Designing a minibinder against an HK97 gp10 family phage protein

The target, an HK97 gp10 family phage protein from Nitrospirota, or possibly one domain of it: MTAITEFLRRQKETDSPHRRAQRQKEWLDAVEGLLGHIRSWLVEAQREKLIKIHPDKIKITEENLGTYTAPSLVLTAAGKTVKVKPIGSTIIGADGRVDMESANGTFMFLYIADQHKWVHGIGKQPAEFPDLTENLFTDLLKRSLA

The starting binder, 66 residues long: SVYAEIGRTAFVDKQSSRPVLEQVYAGLEEILRKLEAGEYKDLTPEQRAALIAFVKKALDQTERAL

Co-folded model of the target and the binder:
């Protein structure tokens, strides 16, 4: 087995249509899971008509996944808008990124595939990237609507 | 904190321009140097080892993207 043959075999194995489709499915499933959690955390506020949740879609282009449509949310409350927008899966240091964007700034959510979880990407203090829990999301949403 | 430095440095798209990726690489190298030198005194040995592994992986990803 020559060195060039080994190199070419590795390239073919890592860039197959099947593996690209599988990575895309996992990424989109993770986004759907995140948005599902957000909906569940806001269910009571939505029932009381304190917030409206509008499903939306965006197009993303990534080198190894091509152009595809991903789900997003637009949240409106008290005359203000917060957008929860997937950014992409080809991120340095994480397996995906979703931004929570408002007039007050942007909060970053990062997908950690090995642990099947989302974290908040910047810990101002204390020292860790915290898991994205209902309490943390609520705090970030309050800051977005302030 | 080291987490704030990582958050400002990593988590950019691998398809970013070469100058952007070079800045990411340089920033991650400096964080790794500080971690291995024993800086960031508030870290446990377990936290330090995990962060070194994370930063090394991020450096590898950045190098491959360049």
């Amino acid at each position: 087995m020559t060195a060039i043959t080994e190199f070419l075999r590795r390239q073919k194995e890592t860039d197959s249509p099947h593996r690209r489709a599988q990575r895309q499915k996992e990424w989109l499933d993770a986004v759907e899971g995140l948005l599902g959690h957000i909906r569940s955390w806001l269910v009571e506020a939505q029932r009381e008509k304190l917030i409206k949740i509008h499903p939306d879609k965006i197009k993303i282009t990534e080198e190894n996944l091509g152009t595809y449509t991903a789900p997003s949310l637009v949240l409106t409350a008290a005359g203000k808008t917060v957008k929860v927008k997937p950014i992409g899966s080809t991120i340095i240091g994480a397996d995906g990124r979703v931004d929570m964007e408002s007039a007050n700034g942007t909060f970053m959510f990062l997908y950690i595939a090995d642990q099947h979880k989302w974290v908040h990407g910047i810990g101002k203090q204390p020292a860790e990237f915290p898991d994205l829990t209902e309490n943390l999301f609520t705090d970030l949403l309050k800051r977005s609507l302030a | 904190s080291v987490y704030a430095e990582i958050g400002r440095t990593a988590f950019v798209d691998k398809q970013s321009s070469r100058p952007v990726l070079e800045q990411v690489y340089a920033g991650l190298e400096e964080i790794l140097r500080k971690l291995e030198a024993g800086e960031y005194k508030d870290l446990t040995p377990e936290q330090r080892a995990a962060l070194i592994a994370f930063v090394k992986k991020a450096l590898d990803q950045t190098e491959r993207a360049l």

The target site combines strand residues T61, E62, I87, R97, M108 and L110 with loops that include E63, T90 to A94, and the stretch from G121 to F129. A binder loop, F11 to Q15, runs along target T90 to I92, flanked by the binder's first and third helices. All structures and outcomes here are computed, not measured.

Each candidate is made from the reference, meaning the best design so far, and compared with it. Mutated residues always belong to the binder, and the residues they touch belong to the target.

The first candidate carries A10I and D13W in the binding loop. A10 grazes I92, while D13 hydrogen bonds to T90 and sits near the like charge of E62. Would binding get stronger?

Prediction: No, it would weaken greatly, and no reliable complex emerges. Both side chains grow, so crowding of the loop is plausible, though neither can be singled out.

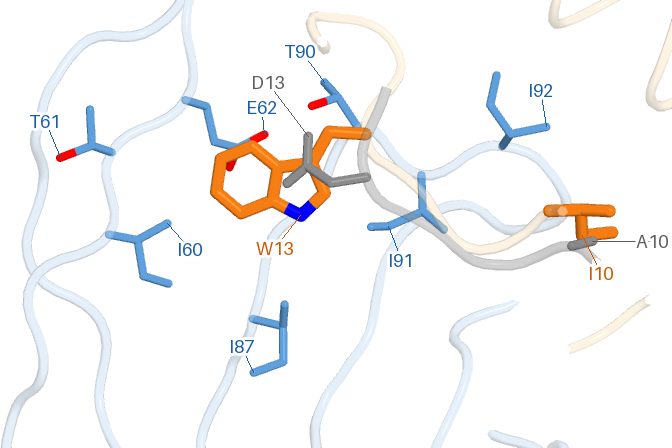
D13W and A10I near target E62, T90 and I92, with old side chains gray, new ones orange and target residues blue. The close-ups each come from a single predicted structure, whose polar contacts are dashed; the text goes by what most predictions agree on, which may be fewer bonds.

I6Q changes a first-helix residue resting on F129, and A10F enlarges the alanine beside I92. Is this the better binder?

Prediction: No, it is worse, with an uncertain placement. Glutamine may be a poor partner for the F129 ring, or position 10 may lack room for bulk.

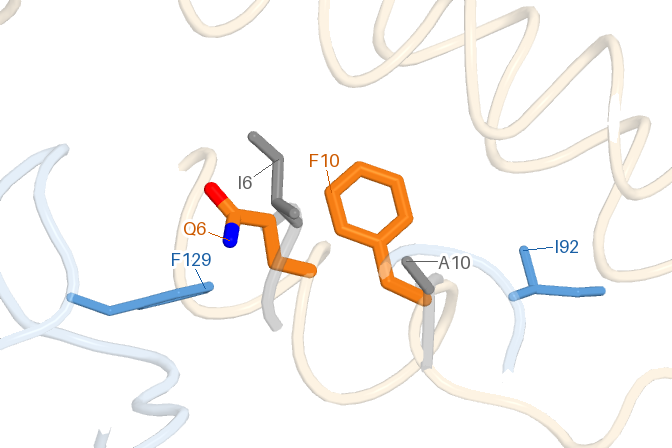
I6Q and A10F with target I92 and F129.

Now take A4L, F11H and F54R. A4 has no lasting contact, and F54, in the third helix, lies against G93. F11 nestles among I91, G93, A94, M108, L110 and F129, its backbone hydrogen bonding to I92 and R97. Do these mutations compromise binding?

Prediction: Yes, severely, and the binder finds no dependable position. Two phenylalanines become polar, which probably suits this greasy surface poorly.

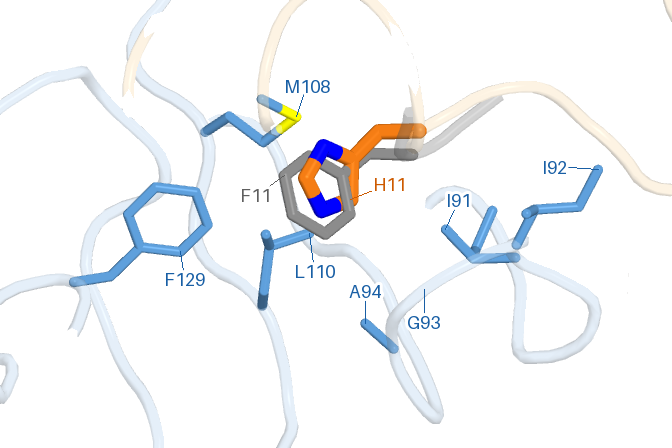
F11H among target I91, M108, L110 and F129.

F54M, K57E and T62I all alter the third helix, where F54 covers G93, K57 brushes D114 and T62 brushes I92. True or false: the binder no longer binds as well as the reference.

Prediction: True, it binds far less well, with no trustworthy arrangement. Methionine may not replace a flat ring against glycine, and E57 could repel D114.

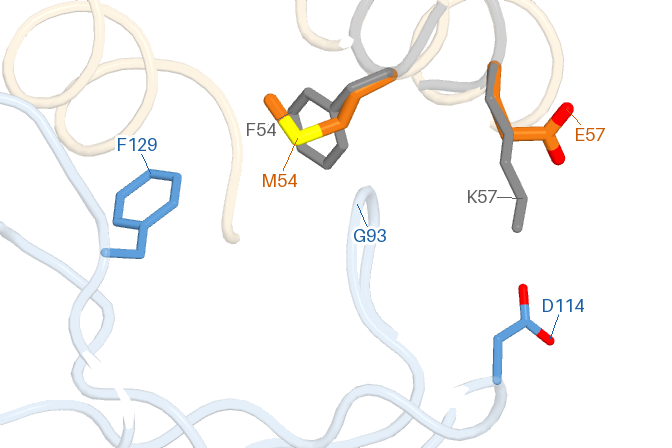
F54M and K57E, laid onto the earlier design's pose, near target G93, D114 and F129.

Consider Y3A, A4D and K57V. Y3, in the first helix, leans on A127, E128 and F129, A4 has no steady partner, and K57 just reaches D114. Is the interface damaged?

Prediction: No, binding likely holds, and the reference stays. A3 only skims G121, G123, Q125 and F129, D4 skims I122 and G123, and V57 has no regular contact. The tyrosine and lysine seem dispensable, at least in this combination.

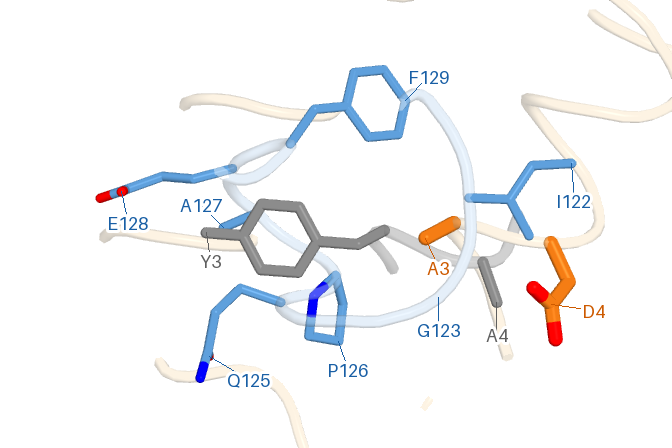
Y3A and A4D beside target I122, G123 and A127 to F129.

S1N changes the free N-terminal residue, and V12Q changes a loop residue whose backbone pairs with that of I92. How is the thermodynamic favourability of binding affected?

Prediction: It goes up, and this candidate becomes the reference. N1 lightly touches G123, and Q12 keeps the backbone hydrogen bond. These small differences do not explain the gain.

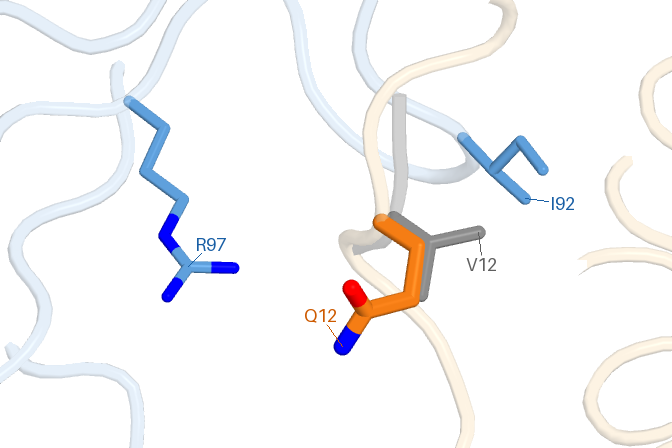
V12Q with target I92 and R97.

In this reference, Y3 contacts G123, P126, A127 and F129 and hydrogen bonds to the P126 and A127 backbone. F11 still sits by M108, L110 and F129. With Y3H and F11L, would binding get stronger?

Prediction: No, it would weaken sharply, leaving no credible complex. Since Y3 has been replaced before without harm, suspicion falls on F11L: leucine is hydrophobic but lacks the ring's reach and flat face.

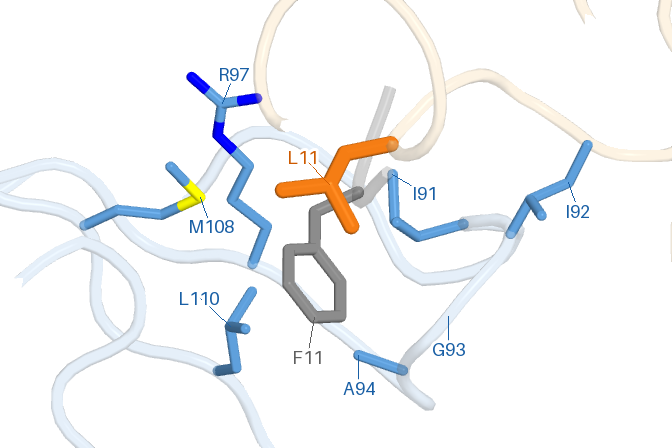
F11L near target I91, I92, M108 and L110.

Another candidate combines N1T, F11I and Q61E. N1 grazes G123, F11 occupies its hydrophobic pocket, and Q61, in the third helix, hydrogen bonds to the G93 backbone. Is it the better binder?

Prediction: No, it is far worse, and its placement is unresolved. Branched isoleucine may fit the pocket badly, and glutamate cannot donate a hydrogen bond as glutamine can.

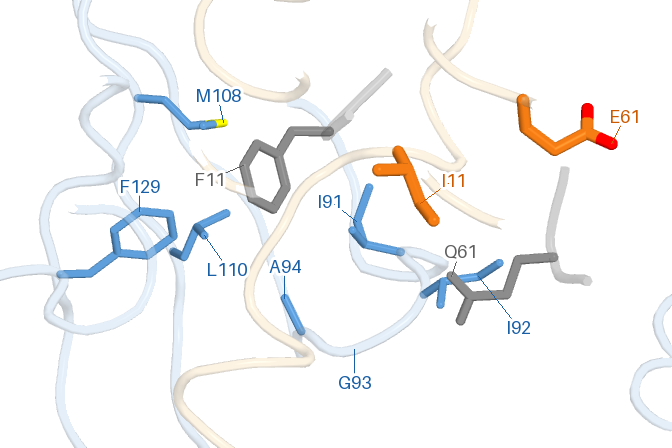
F11I and Q61E with target G93, M108, L110 and F129.

D13Q replaces the aspartate that bonds to T90 near E62. Q47K replaces a third-helix glutamine that touches A127 and bonds to the P126 backbone. Does the pair compromise binding?

Prediction: No, it is an improvement, and both mutations enter the reference. Q13 lies against I87 and hydrogen bonds to its backbone, while K47 has no lasting contact. Binder Q15 gives up E62 and E63 and bonds to T90. Relief of repulsion with E62 is a likely contributor.

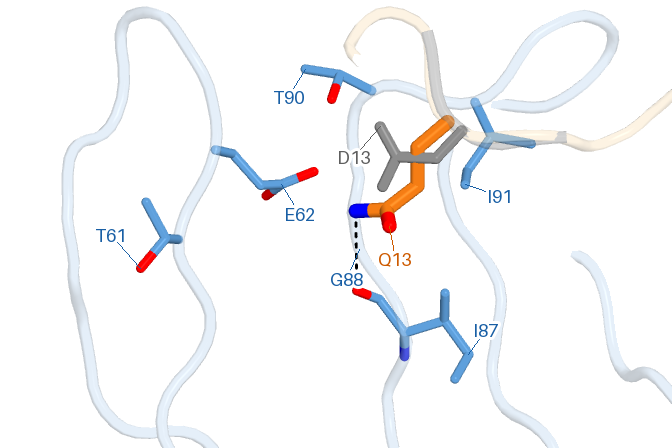
D13Q among target E62, I87 and T90.

Q13Y alters that new partner of I87, and A58Y alters a third-helix alanine at the edge of I92. True or false: the binder no longer binds as well as the reference.

Prediction: True, it binds much less well, and no convincing pose is found. As with D13W, a large ring at 13 may not fit, although Y58 could also crowd I92.

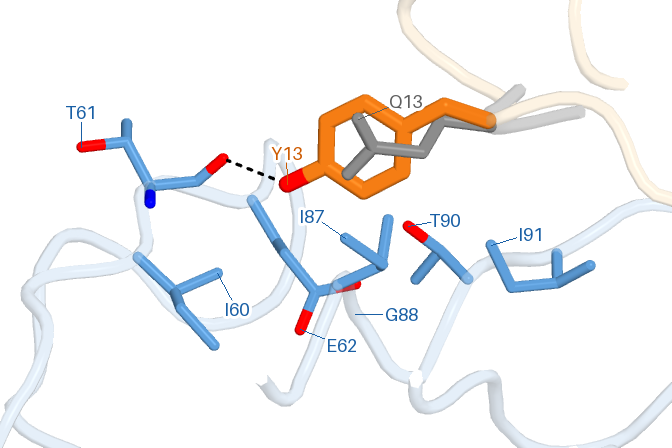
Q13Y near target E62, I87 and T90.

Q12V and Q13P change neighbouring loop residues, the first paired with the I92 backbone and the second bonded to I87. Do they damage the interface?

Prediction: No, binding likely holds, and the reference is unchanged. V12 keeps the backbone bond and P13 rests on I91. Binder K14 gains contact with I92, while binder F11 loses I91 and binder T62 loses I92. The bond to I87 appears replaceable.

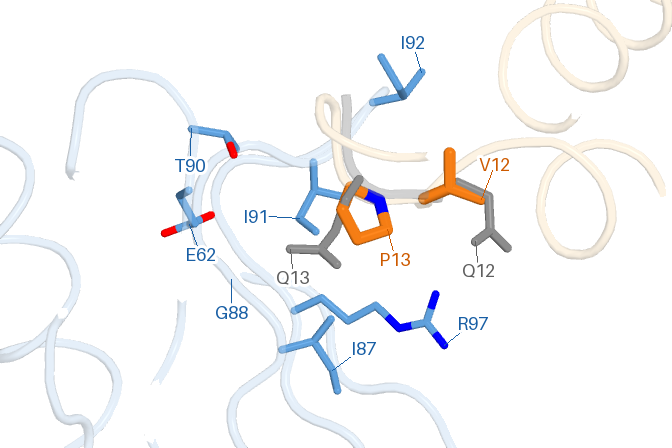
Q13P and Q12V with target I87, I91 and I92.

F11L now comes with L21I. F11 fills the pocket lined by I91, M108, L110 and F129, and L21, in the second helix, grazes I92. How is the favourability of binding affected?

Prediction: It drops steeply, with no reliable bound structure. L21I looks conservative and peripheral, so the missing ring is the likelier cause.

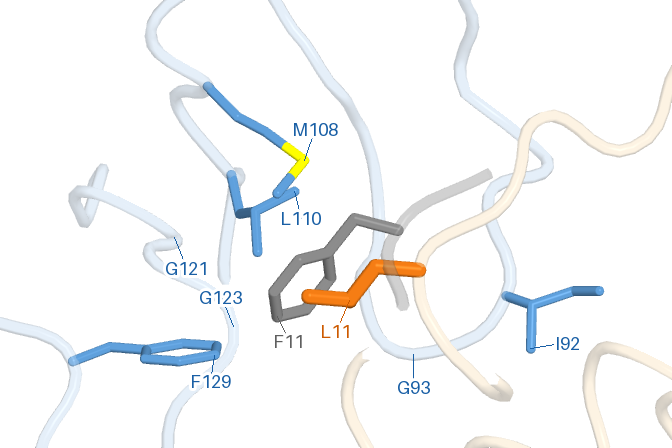
F11L near target M108, L110 and F129.

Y3 currently lies on E128 and F129, and F54 on G93. If the binder carried Y3R and F54K, would binding get stronger?

Prediction: No, it would be far weaker, and the pose becomes uncertain. Position 3 has tolerated alanine, which points toward F54K. A charged, flexible chain probably covers G93 poorly, though R3 may also contribute.

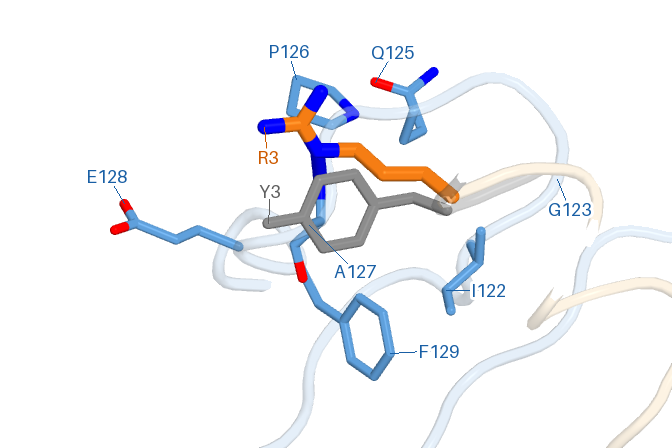
Y3R beside target A127, E128 and F129.

Q12V is next paired with Q13N, again changing the partners of the I92 backbone and of I87. Is this the better binder?

Prediction: No, it is worse. V12 keeps its backbone bond, but N13 bonds to T90 instead of I87. Binder Q15 trades its bond to the T61 backbone for contact with E63, and I92 again meets binder K14 instead of T62. Like aspartate, asparagine may draw the loop into a less favourable arrangement around T90.

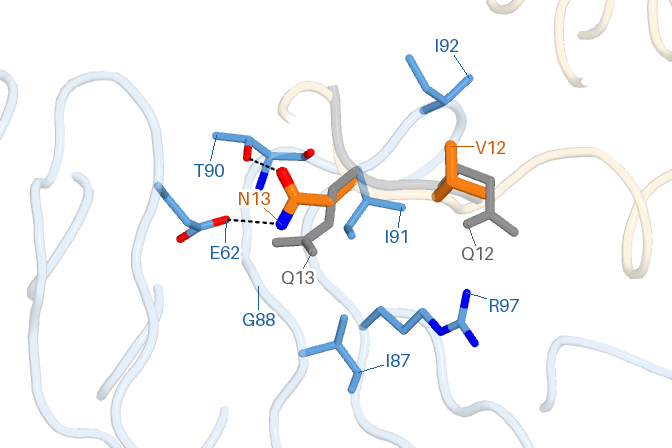
Q13N and Q12V with target I87, T90 and I92.

Take A4M, F11R and Q15E. A4 brushes G123, F11 sits in its pocket, and Q15 hydrogen bonds to T90 and the T61 backbone. Is binding compromised?

Prediction: Yes, heavily, and no dependable complex forms. Arginine would bring charge into a hydrophobic pocket near R97, and E15 would approach the acidic E62 and E63. Either could be costly.

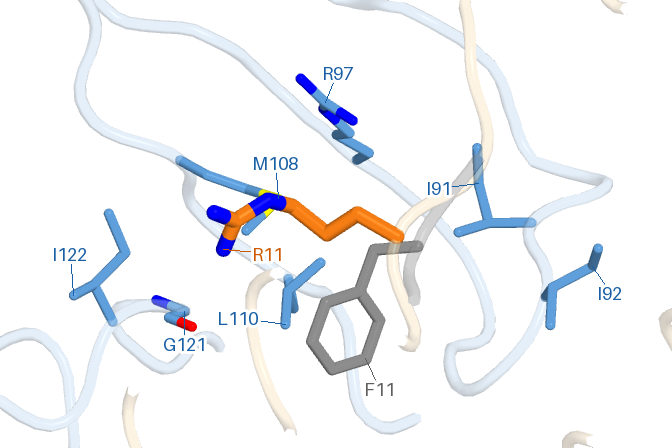
F11R, laid onto the earlier design's pose, near target R97, M108 and L110.

Q12Y puts a ring on the residue paired with the I92 backbone, and L21I reshapes a leucine that just reaches I92. True or false: the binder no longer binds as well as the reference.

Prediction: True, it binds less well. Both contacts survive, so they do not explain the decline. Still, L21I keeps a defined pose here, which strengthens the case against F11L in their earlier pairing.

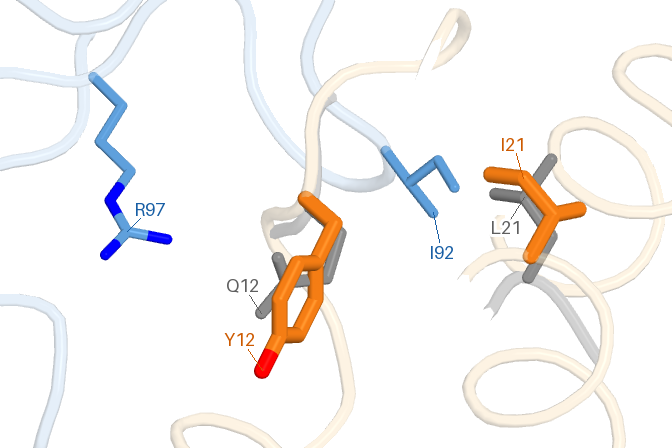
Q12Y and L21I with target I92 and R97.

Q12V also appears with K41P. Q12 makes its backbone bond to I92, and K41 sits in a loop with no steady target contact. Is the interface damaged?

Prediction: No, binding likely holds, and the reference stays. V12 keeps the bond, P41 remains uninvolved, and I92 meets binder K14 instead of T62. Valine and glutamine look interchangeable here, as suits a contact made through the backbone.

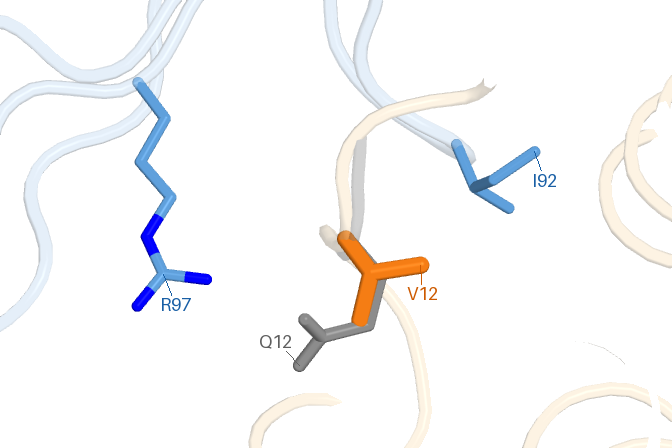
Q12V with target I92 and R97.

Now combine Q12V, Q13R and K57S. Q12 pairs with I92, Q13 touches and bonds to I87, and K57 has no regular partner. How is the favourability of binding affected?

Prediction: It goes up, and all three mutations join the reference. V12 keeps its bond and S57 stays uninvolved. R13 lies along I87 and hydrogen bonds to the T61 backbone. Binder Q15 swaps T90 for the E63 backbone, and I92 again meets binder K14 instead of T62. Arginine's length and positive charge near E62 plausibly help, though its effect is not isolated.

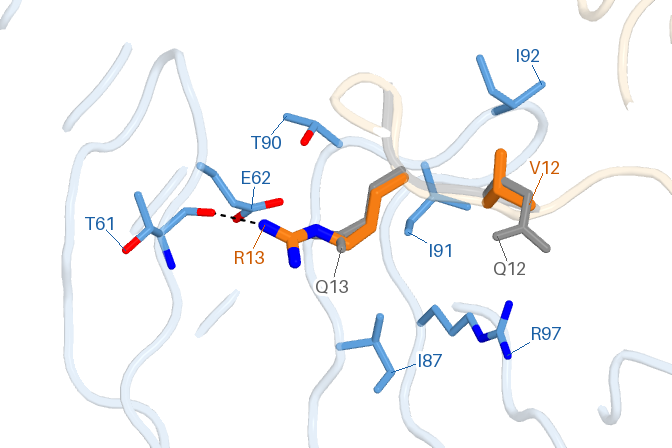
Q13R and Q12V with target T61, E62, I87 and I92.

F11L and R13Y change the pocket residue beside M108 and L110 and the arginine spanning I87 and T61. Would binding get stronger?

Prediction: No, it would weaken greatly, with no credible placement. Each substitution has appeared in a poor candidate before, and both may contribute.

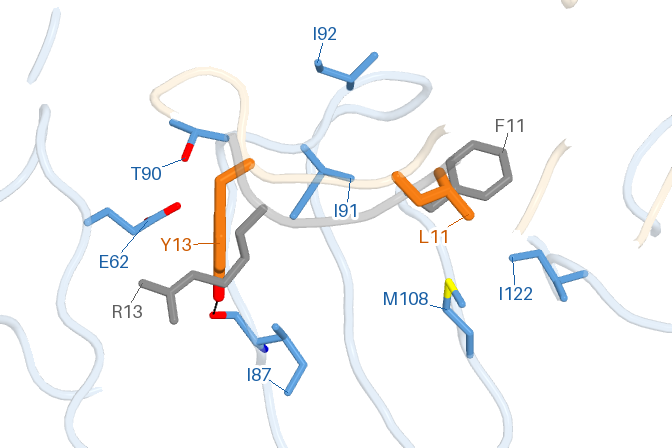
F11L and R13Y near target E62, I87, I91 and M108.

The best design overall is the reference made with Q12V, Q13R and K57S. It differs from the start by S1N, D13R, Q47K and K57S, has a confidently modelled interface, and is predicted to bind far better.

Its sequence: NVYAEIGRTAFVRKQSSRPVLEQVYAGLEEILRKLEAGEYKDLTPEKRAALIAFVKSALDQTERAL

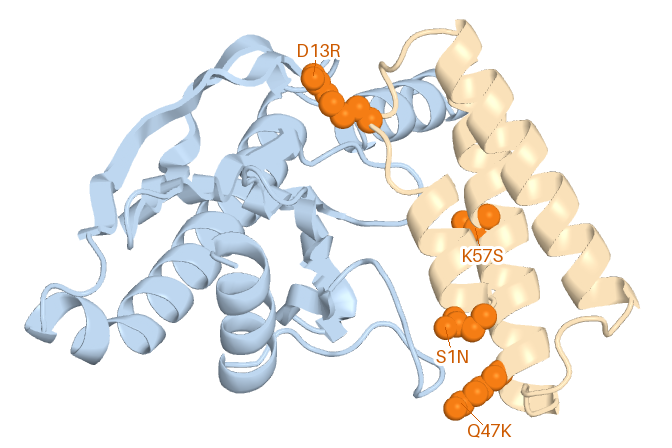
The final complex, target pale blue and binder pale orange, with side chains that differ from the start as orange spheres.

The predictions favour a binder loop whose backbone pairs with target T90 and I92, with phenylalanine at binder position 11 filling the pocket of I91, G93, A94, M108, L110 and F129. Every candidate with histidine, leucine, isoleucine or arginine there fares far worse, although each carries other mutations too. Position 12 accepts valine or glutamine. Position 13 does best with arginine, long enough to lie on target I87 and reach the T61 backbone, while glutamine and proline are workable. Binder K14 rests on target T90 to I92, and neutral Q15 bonds to the T61 and E63 backbone.

Around the loop, the predictions favour keeping binder F54 and Q61 against target G93, and hydrophobic I6 against target F129, while binder positions 3 and 57 appear more forgiving. They argue against acidic side chains near target E62, asparagine at 13, large rings at 12 or 13, added bulk at 10, and charge in place of either interface phenylalanine.